Client: The target is human Mucin-6 (MUC6), with this sequence: GHCSLEGGSFVTTFDARPYRFHGTCTYILLQSPQLPEDGALMAVYDKSGVSHSETSLVAVVYLSRQDKIVISQDEVVTNNGEAKWLPYKTRNITVFRQTSTHLQMATSFGLELVVQLRPIFQAYVTVGPQFRGQTRGLCGNFNGDTTDDFTTSMGIAEGTASLFVDSWRAGNCPAALERETDPCS

The starting binder is: DTLREEAERLYEEARKLMEEAIRAFEAGNFERAFILAEWAGRLIELAIYLAKEAIKEGDTDPWTILLLRYAEWLAEIVEEFIERVAEEL

A model of the two together, with the target as the first chain:
């Protein structure tokens, strides 16, 4: 299964459903019981600096009980806040420079991440067949059916990308916080 | 211990109970599987509640949100499993 984060805000799910969104938050790309230690792959988006309405990918994060590996557009790789020289290995994960413009995170549990650093920061997620029907997040549910790829964190299939994407936020997001903290009075 | 840490412990215990419930089901011990899964469901409901309270109190750590998402998913699995076991009773 392949999921891609391309350009400023384009996503293609494991079931090949394309969509676009604009957001400035950390989002869960992929969670699955196939990821050890309650792991997840996350994407961080921020304003592109060209227009306040445009957003782009600025980092990819692998988070689990043991690790918080951050690959950012400034080309620095950290684990649990400490900068790491490449190649970098843990028991199950290897991060290395694939080419002068690409980094790769390879794992023993069937997740592969390739990050294009230049000219535009982009990410490509590949999962093995064991993940079929066992994923949630911005990359969809990997069930071969594009009609329910917009399944929210509550398990509800939505028809619009914006509601789906908002449900997968994993951080303090000013626009979402303002909406949540502005109750009807 | 923080609300997040307490939620995490409850989630971990619920997960272990579900692993045991699944093993009991595979062994044909459907009453034990049902009891274990019901206990797992109670623990996961409390874990969800505590994680949500942590977020309300200002915990914005992505780990807290990820924990909540996994706990919610486990709750769905537990509910489906209980229904499946009940068919055998």

Consultant: All structures and binding effects here are computed predictions that would take experiments to confirm.

Client: In the first round, how does Y to W at binder position 70 fare against the starting design?

Consultant: It is predicted to fare about equally. The binder's Y70, on helix 3, lies against target Q31, S32, D38 and G39 and hydrogen bonds to the backbone of S32 and G39. Tryptophan covers much the same patch, reaching P33 in place of G39 and bonding to the backbone of D38 instead. Elsewhere, binder L66 and R69 gain contacts, while binder E8 loses its salt bridge to target R65. Either aromatic ring seems able to cover these loops and donate a hydrogen bond. The starting design remains the reference, the best design so far, on which each new variant is built.

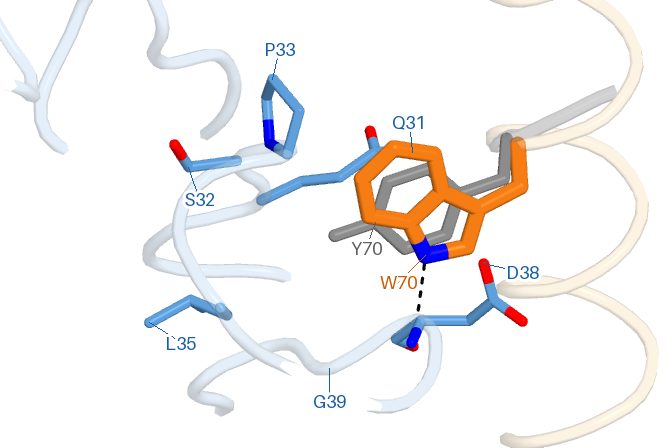
Y to W at position 70, with the old side chain in gray, the new one in orange, and target Q31, S32, P33, L35, D38 and G39 in blue. Only one of the repeated predictions is pictured each time, with dashes for its possible hydrogen bonds; a bond that most other predictions lack is treated as absent in the text.

Client: Which direction does binding move with W to I at position 63, Y to K at position 70 and W to T at position 73?

Consultant: Downward, in the prediction. On helix 3, the binder's W63 rests against target D38, L63, S64 and R65, its Y70 covers the patch just described, and its W73 spans target Q31 to P33 and Q134 to R136. None of the replacements holds a steady contact, and the binder sits differently. Losing three broad rings probably removes too much packing surface, though their separate shares are unknown. The reference stays.

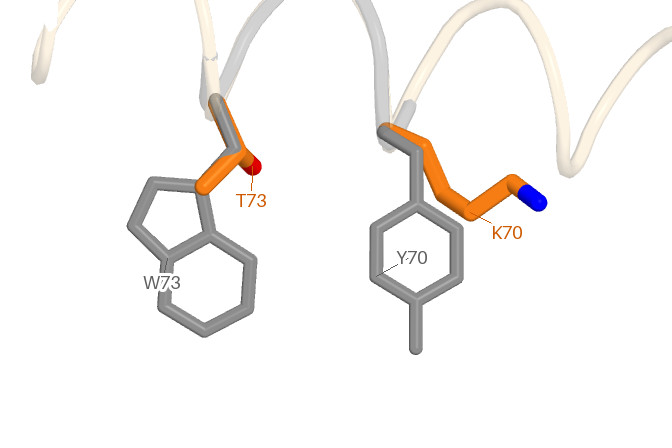
W to T at position 73 and Y to K at position 70, with the old binder laid onto the new pose and no target residue near enough to draw.

Client: How is the thermodynamic favourability of binding affected by E to D at position 12, E to M at position 38 and E to T at position 45?

Consultant: It is essentially unaffected in the model. The binder's E12, on helix 1, lies along target R65 and forms a salt bridge with it. The shorter aspartate keeps the bridge, loses the packing and sits near the like charge of target D38. Binder positions 38 and 45, on helix 2, make no lasting contact before or after. Binder L66 gains contacts with target I28 and Q31, while a few others go, including the hydrogen bond from binder Y11 to target D38. These shifts may cancel, and the mutations are not kept.

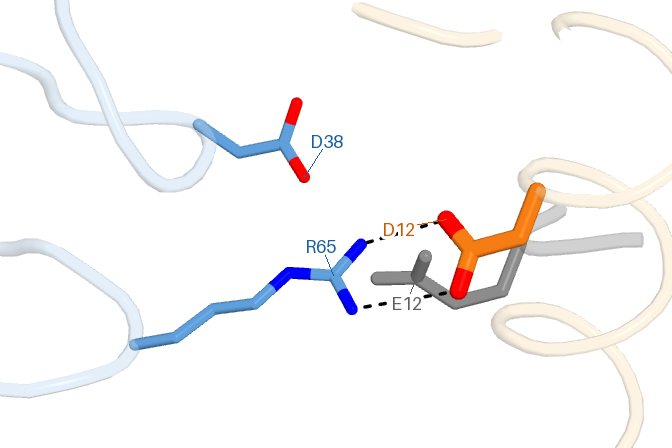
E to D at position 12, with target D38 and R65.

Client: True or false: W to E at position 39 with A to E at position 86 would boost the binder's affinity.

Consultant: True, predicted affinity goes up. Neither position 39 on helix 2 nor position 86 on helix 3 touches the target steadily in either design, so the contacts do not explain the gain. The glutamates might act through the binder's surface or overall charge, but neither can be credited alone. This variant becomes the reference.

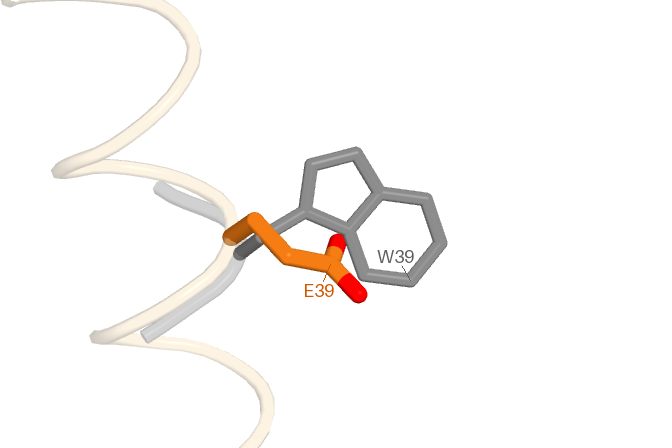
W to E at position 39, with no target residue close enough to draw.

Client: With I to E at position 22 and I to F at position 65, would you call the result a stronger or weaker binder?

Consultant: Stronger, as modelled. In the reference, binder I65 on helix 3 touches target A170, whereas phenylalanine lies across both A170 and G171. Alanine and glycine leave the loop's backbone accessible, which plausibly suits a flat ring. Binder position 22, on helix 1, has no steady contact either way, though it may still contribute. Both mutations pass into the reference.

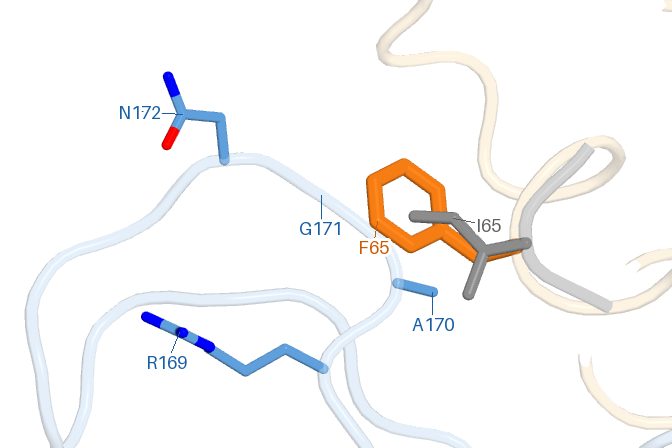
I to F at position 65, with target R169, A170, G171 and N172.

Client: Could you describe how F to Y at position 65 fares against that reference?

Consultant: About equally, by the prediction. Tyrosine covers the same target residues, A170 and G171, and its hydroxyl finds no steady partner on the target. Elsewhere, binder Y11 stops leaning on target D38. The ring appears to be what matters here, and the reference keeps F65.

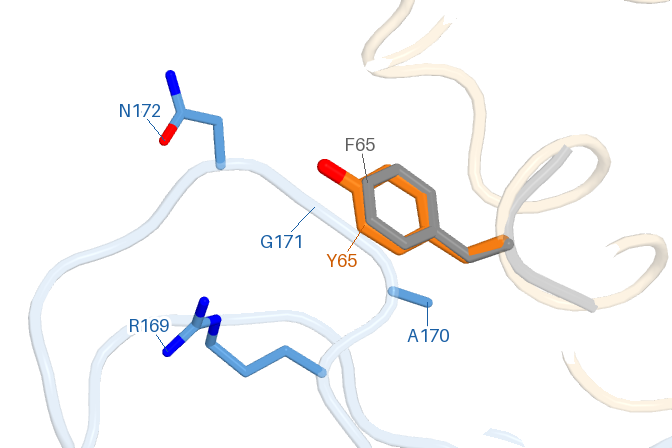
F to Y at position 65, beside target residues R169 to N172.

Client: Which way does binding move with E to R at position 22 plus F to Y at position 65?

Consultant: Nowhere; computed binding stays flat. The ring again rests on target A170 and G171, and binder position 22 still has no stable contact, which may be why reversing its charge is tolerated. Binder E8 and W63 lose packing against target R65 and D38 respectively, while binder E12 is no longer close to the negative charge of D38. The reference is unchanged.

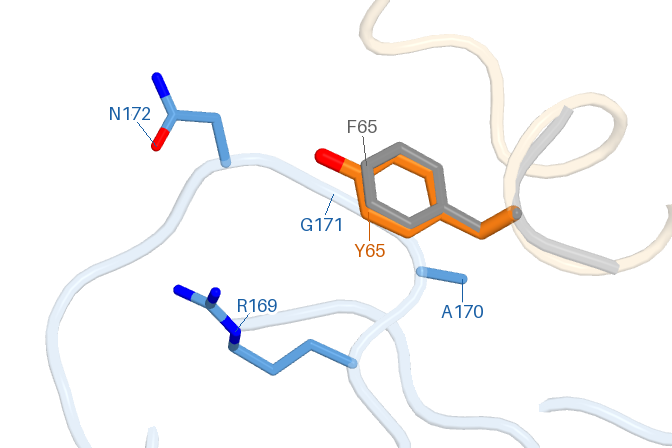
F to Y at position 65, with target R169, A170, G171 and N172.

Client: What happens to the favourability of binding with W to D at position 63 and R to W at position 69?

Consultant: It is predicted to go down sharply. In the reference, binder W63 lies against target D38, L63, S64 and R65, and binder R69, also on helix 3, against target I28, S153 and W168. The variant cannot be placed reliably on the target, so its contacts are unknown. Aspartate would remove a large ring and put negative charge near target D38, and a rigid tryptophan may not fit where the flexible arginine does. Either or both could be responsible, and neither is kept.

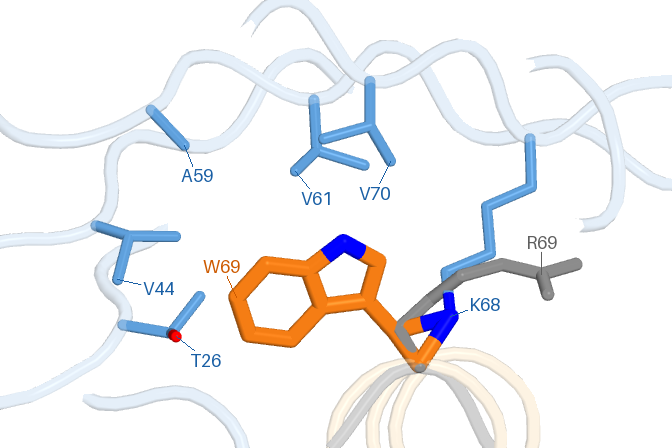
R to W at position 69, with the old binder laid onto the new pose and target T26, V44, A59, V61, K68 and V70 drawn.

Client: True or false: E to D at position 12 with F to Y at position 65 would raise affinity.

Consultant: True, modelled affinity goes up. Binder D12 keeps the salt bridge to target R65 without packing against it and, like the glutamate, sits near target D38. Binder Y65 still covers target A170 and G171, while binder W63 loses touch with target S64. These contacts offer no clear reason for a gain. The tyrosine alone makes little difference, which points to D12 or the pairing, yet D12 brings no gain in its earlier combination, so any benefit seems to depend on context. Both mutations join the reference.

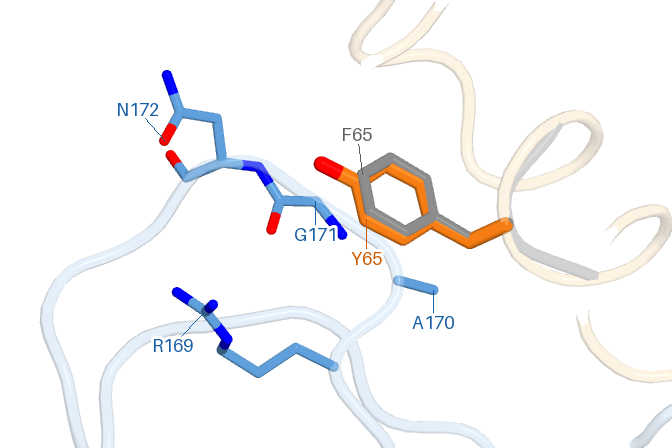
F to Y at position 65, next to target residues R169 to N172.

Client: Would P to V at position 62 and L to R at position 66 make a stronger or weaker binder?

Consultant: Weaker, according to the prediction. On helix 3, binder P62 touches target M42, and binder L66 sits on target A40, M42 and L63, a hydrophobic patch on the strands. Valine keeps M42 and adds target T26 and L63. Arginine hydrogen bonds to the backbone of target E37 and D38, but leaves M42 and comes near the positive charge of target R65. Binder W63 also slips off target D38 and R65, although some contacts form elsewhere. A charge on this hydrophobic patch is a likely cost, but the valine cannot be cleared. The reference stands.

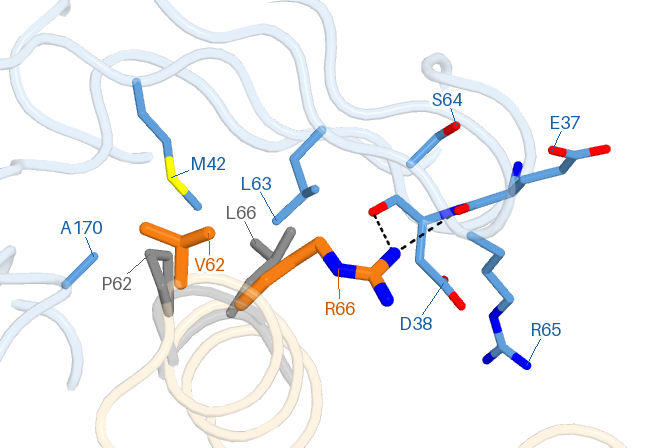
L to R at position 66 and P to V at position 62, with target E37, D38, M42, L63, S64, R65 and A170.

Client: Briefly, how does K to Y at position 52 fare against the reference?

Consultant: It is expected to bind about equally well. Binder K52, on helix 2, has no steady contact, and tyrosine only grazes target M154, probably too lightly to matter. The mutation is not kept.

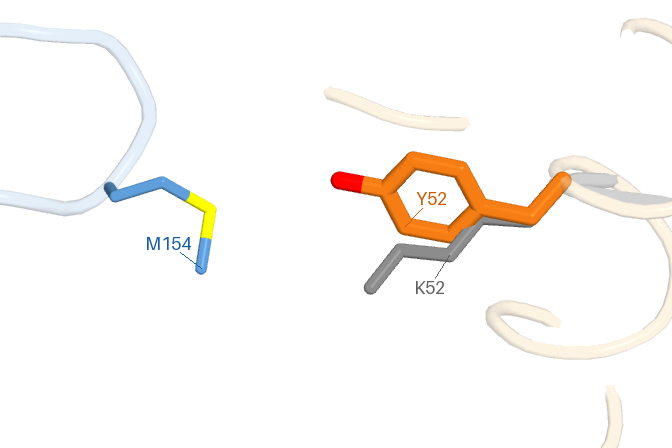
K to Y at position 52, with target M154.

Client: In which direction does binding go with Y to F at position 11 and L to E at position 46?

Consultant: Predicted binding stays flat. Without the hydroxyl, binder position 11 on helix 1 loses its hydrogen bond to target D38 and merely brushes D38 and R65. Binder position 46, on helix 2, makes no lasting contact in either form. The bond appears dispensable, unless the second mutation compensates. The reference holds.

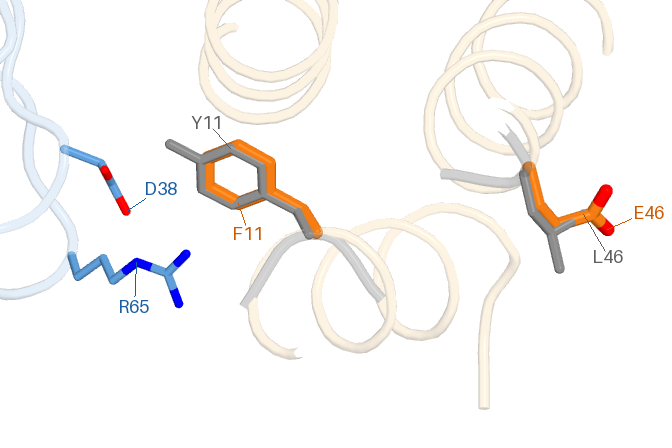
Y to F at position 11 and L to E at position 46, with target D38 and R65.

Client: How does I to R at position 35 affect the favourability of binding?

Consultant: It is about unchanged in the model. Neither side chain at this helix 2 position engages the target steadily, so the new charge presumably has nothing there to pair with. The reference keeps I35.

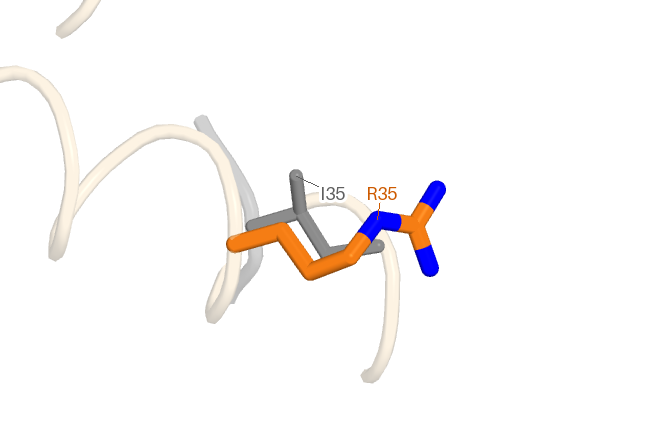
I to R at position 35, with no target residue near enough to show.

Client: True or false: I to R at position 35 together with L to E at position 50 would boost affinity.

Consultant: False; computed affinity stays level. Both helix 2 positions lack steady target contacts before and after. Swapping hydrophobic residues for charged ones away from the interface does not seem to help automatically, and the reference stays as it is.

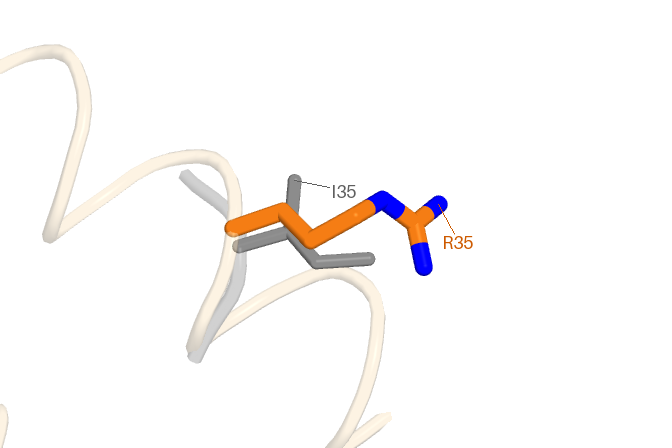
I to R at position 35, with no target residue within drawing distance.

Client: Which design is best overall?

Consultant: The current reference, which is predicted to bind far better than the start, with a confidently modelled interface. It carries E to D at position 12, I to E at position 22, W to E at position 39, I to Y at position 65 and A to E at position 86.

Its sequence is: DTLREEAERLYDEARKLMEEAERAFEAGNFERAFILAEEAGRLIELAIYLAKEAIKEGDTDPWTYLLLRYAEWLAEIVEEFIERVEEEL

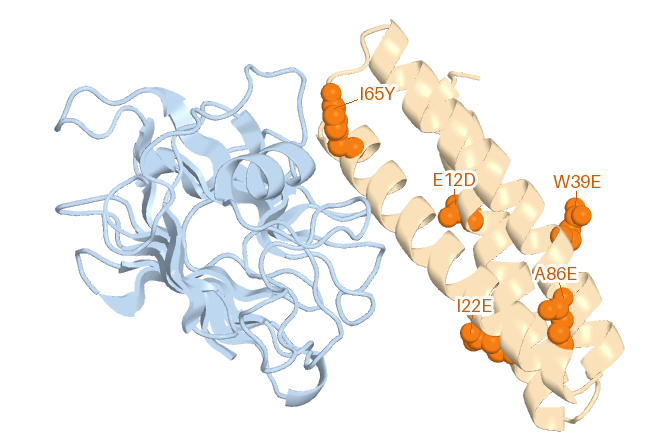
The whole final complex, with the target in pale blue, the binder in pale orange and the side chains that differ from the start as orange spheres.

Client: So what does this target want from a binder?

Consultant: The predictions favour an interface carried by helix 3. Large aromatics at binder positions 63, 70 and 73 cover the target's loops, with tyrosine or tryptophan serving at 70, and phenylalanine or tyrosine at 65 lies over target A170 and G171. The binder's nonpolar P62 and L66 meet the patch around target M42, its long R69 reaches target I28, S153 and W168, and its E76 pairs with target R136. From helix 1, acidic residues at 8 and 12 pair with target R65, while Y11 and R15 engage target D38.

The predictions disfavour removing the three aromatics together, combining aspartate at 63 with tryptophan at 69, or combining valine at 62 with arginine at 66. Positions outside the interface are tolerant, and the best design has glutamates at 22, 39 and 86, though no direct contact accounts for them.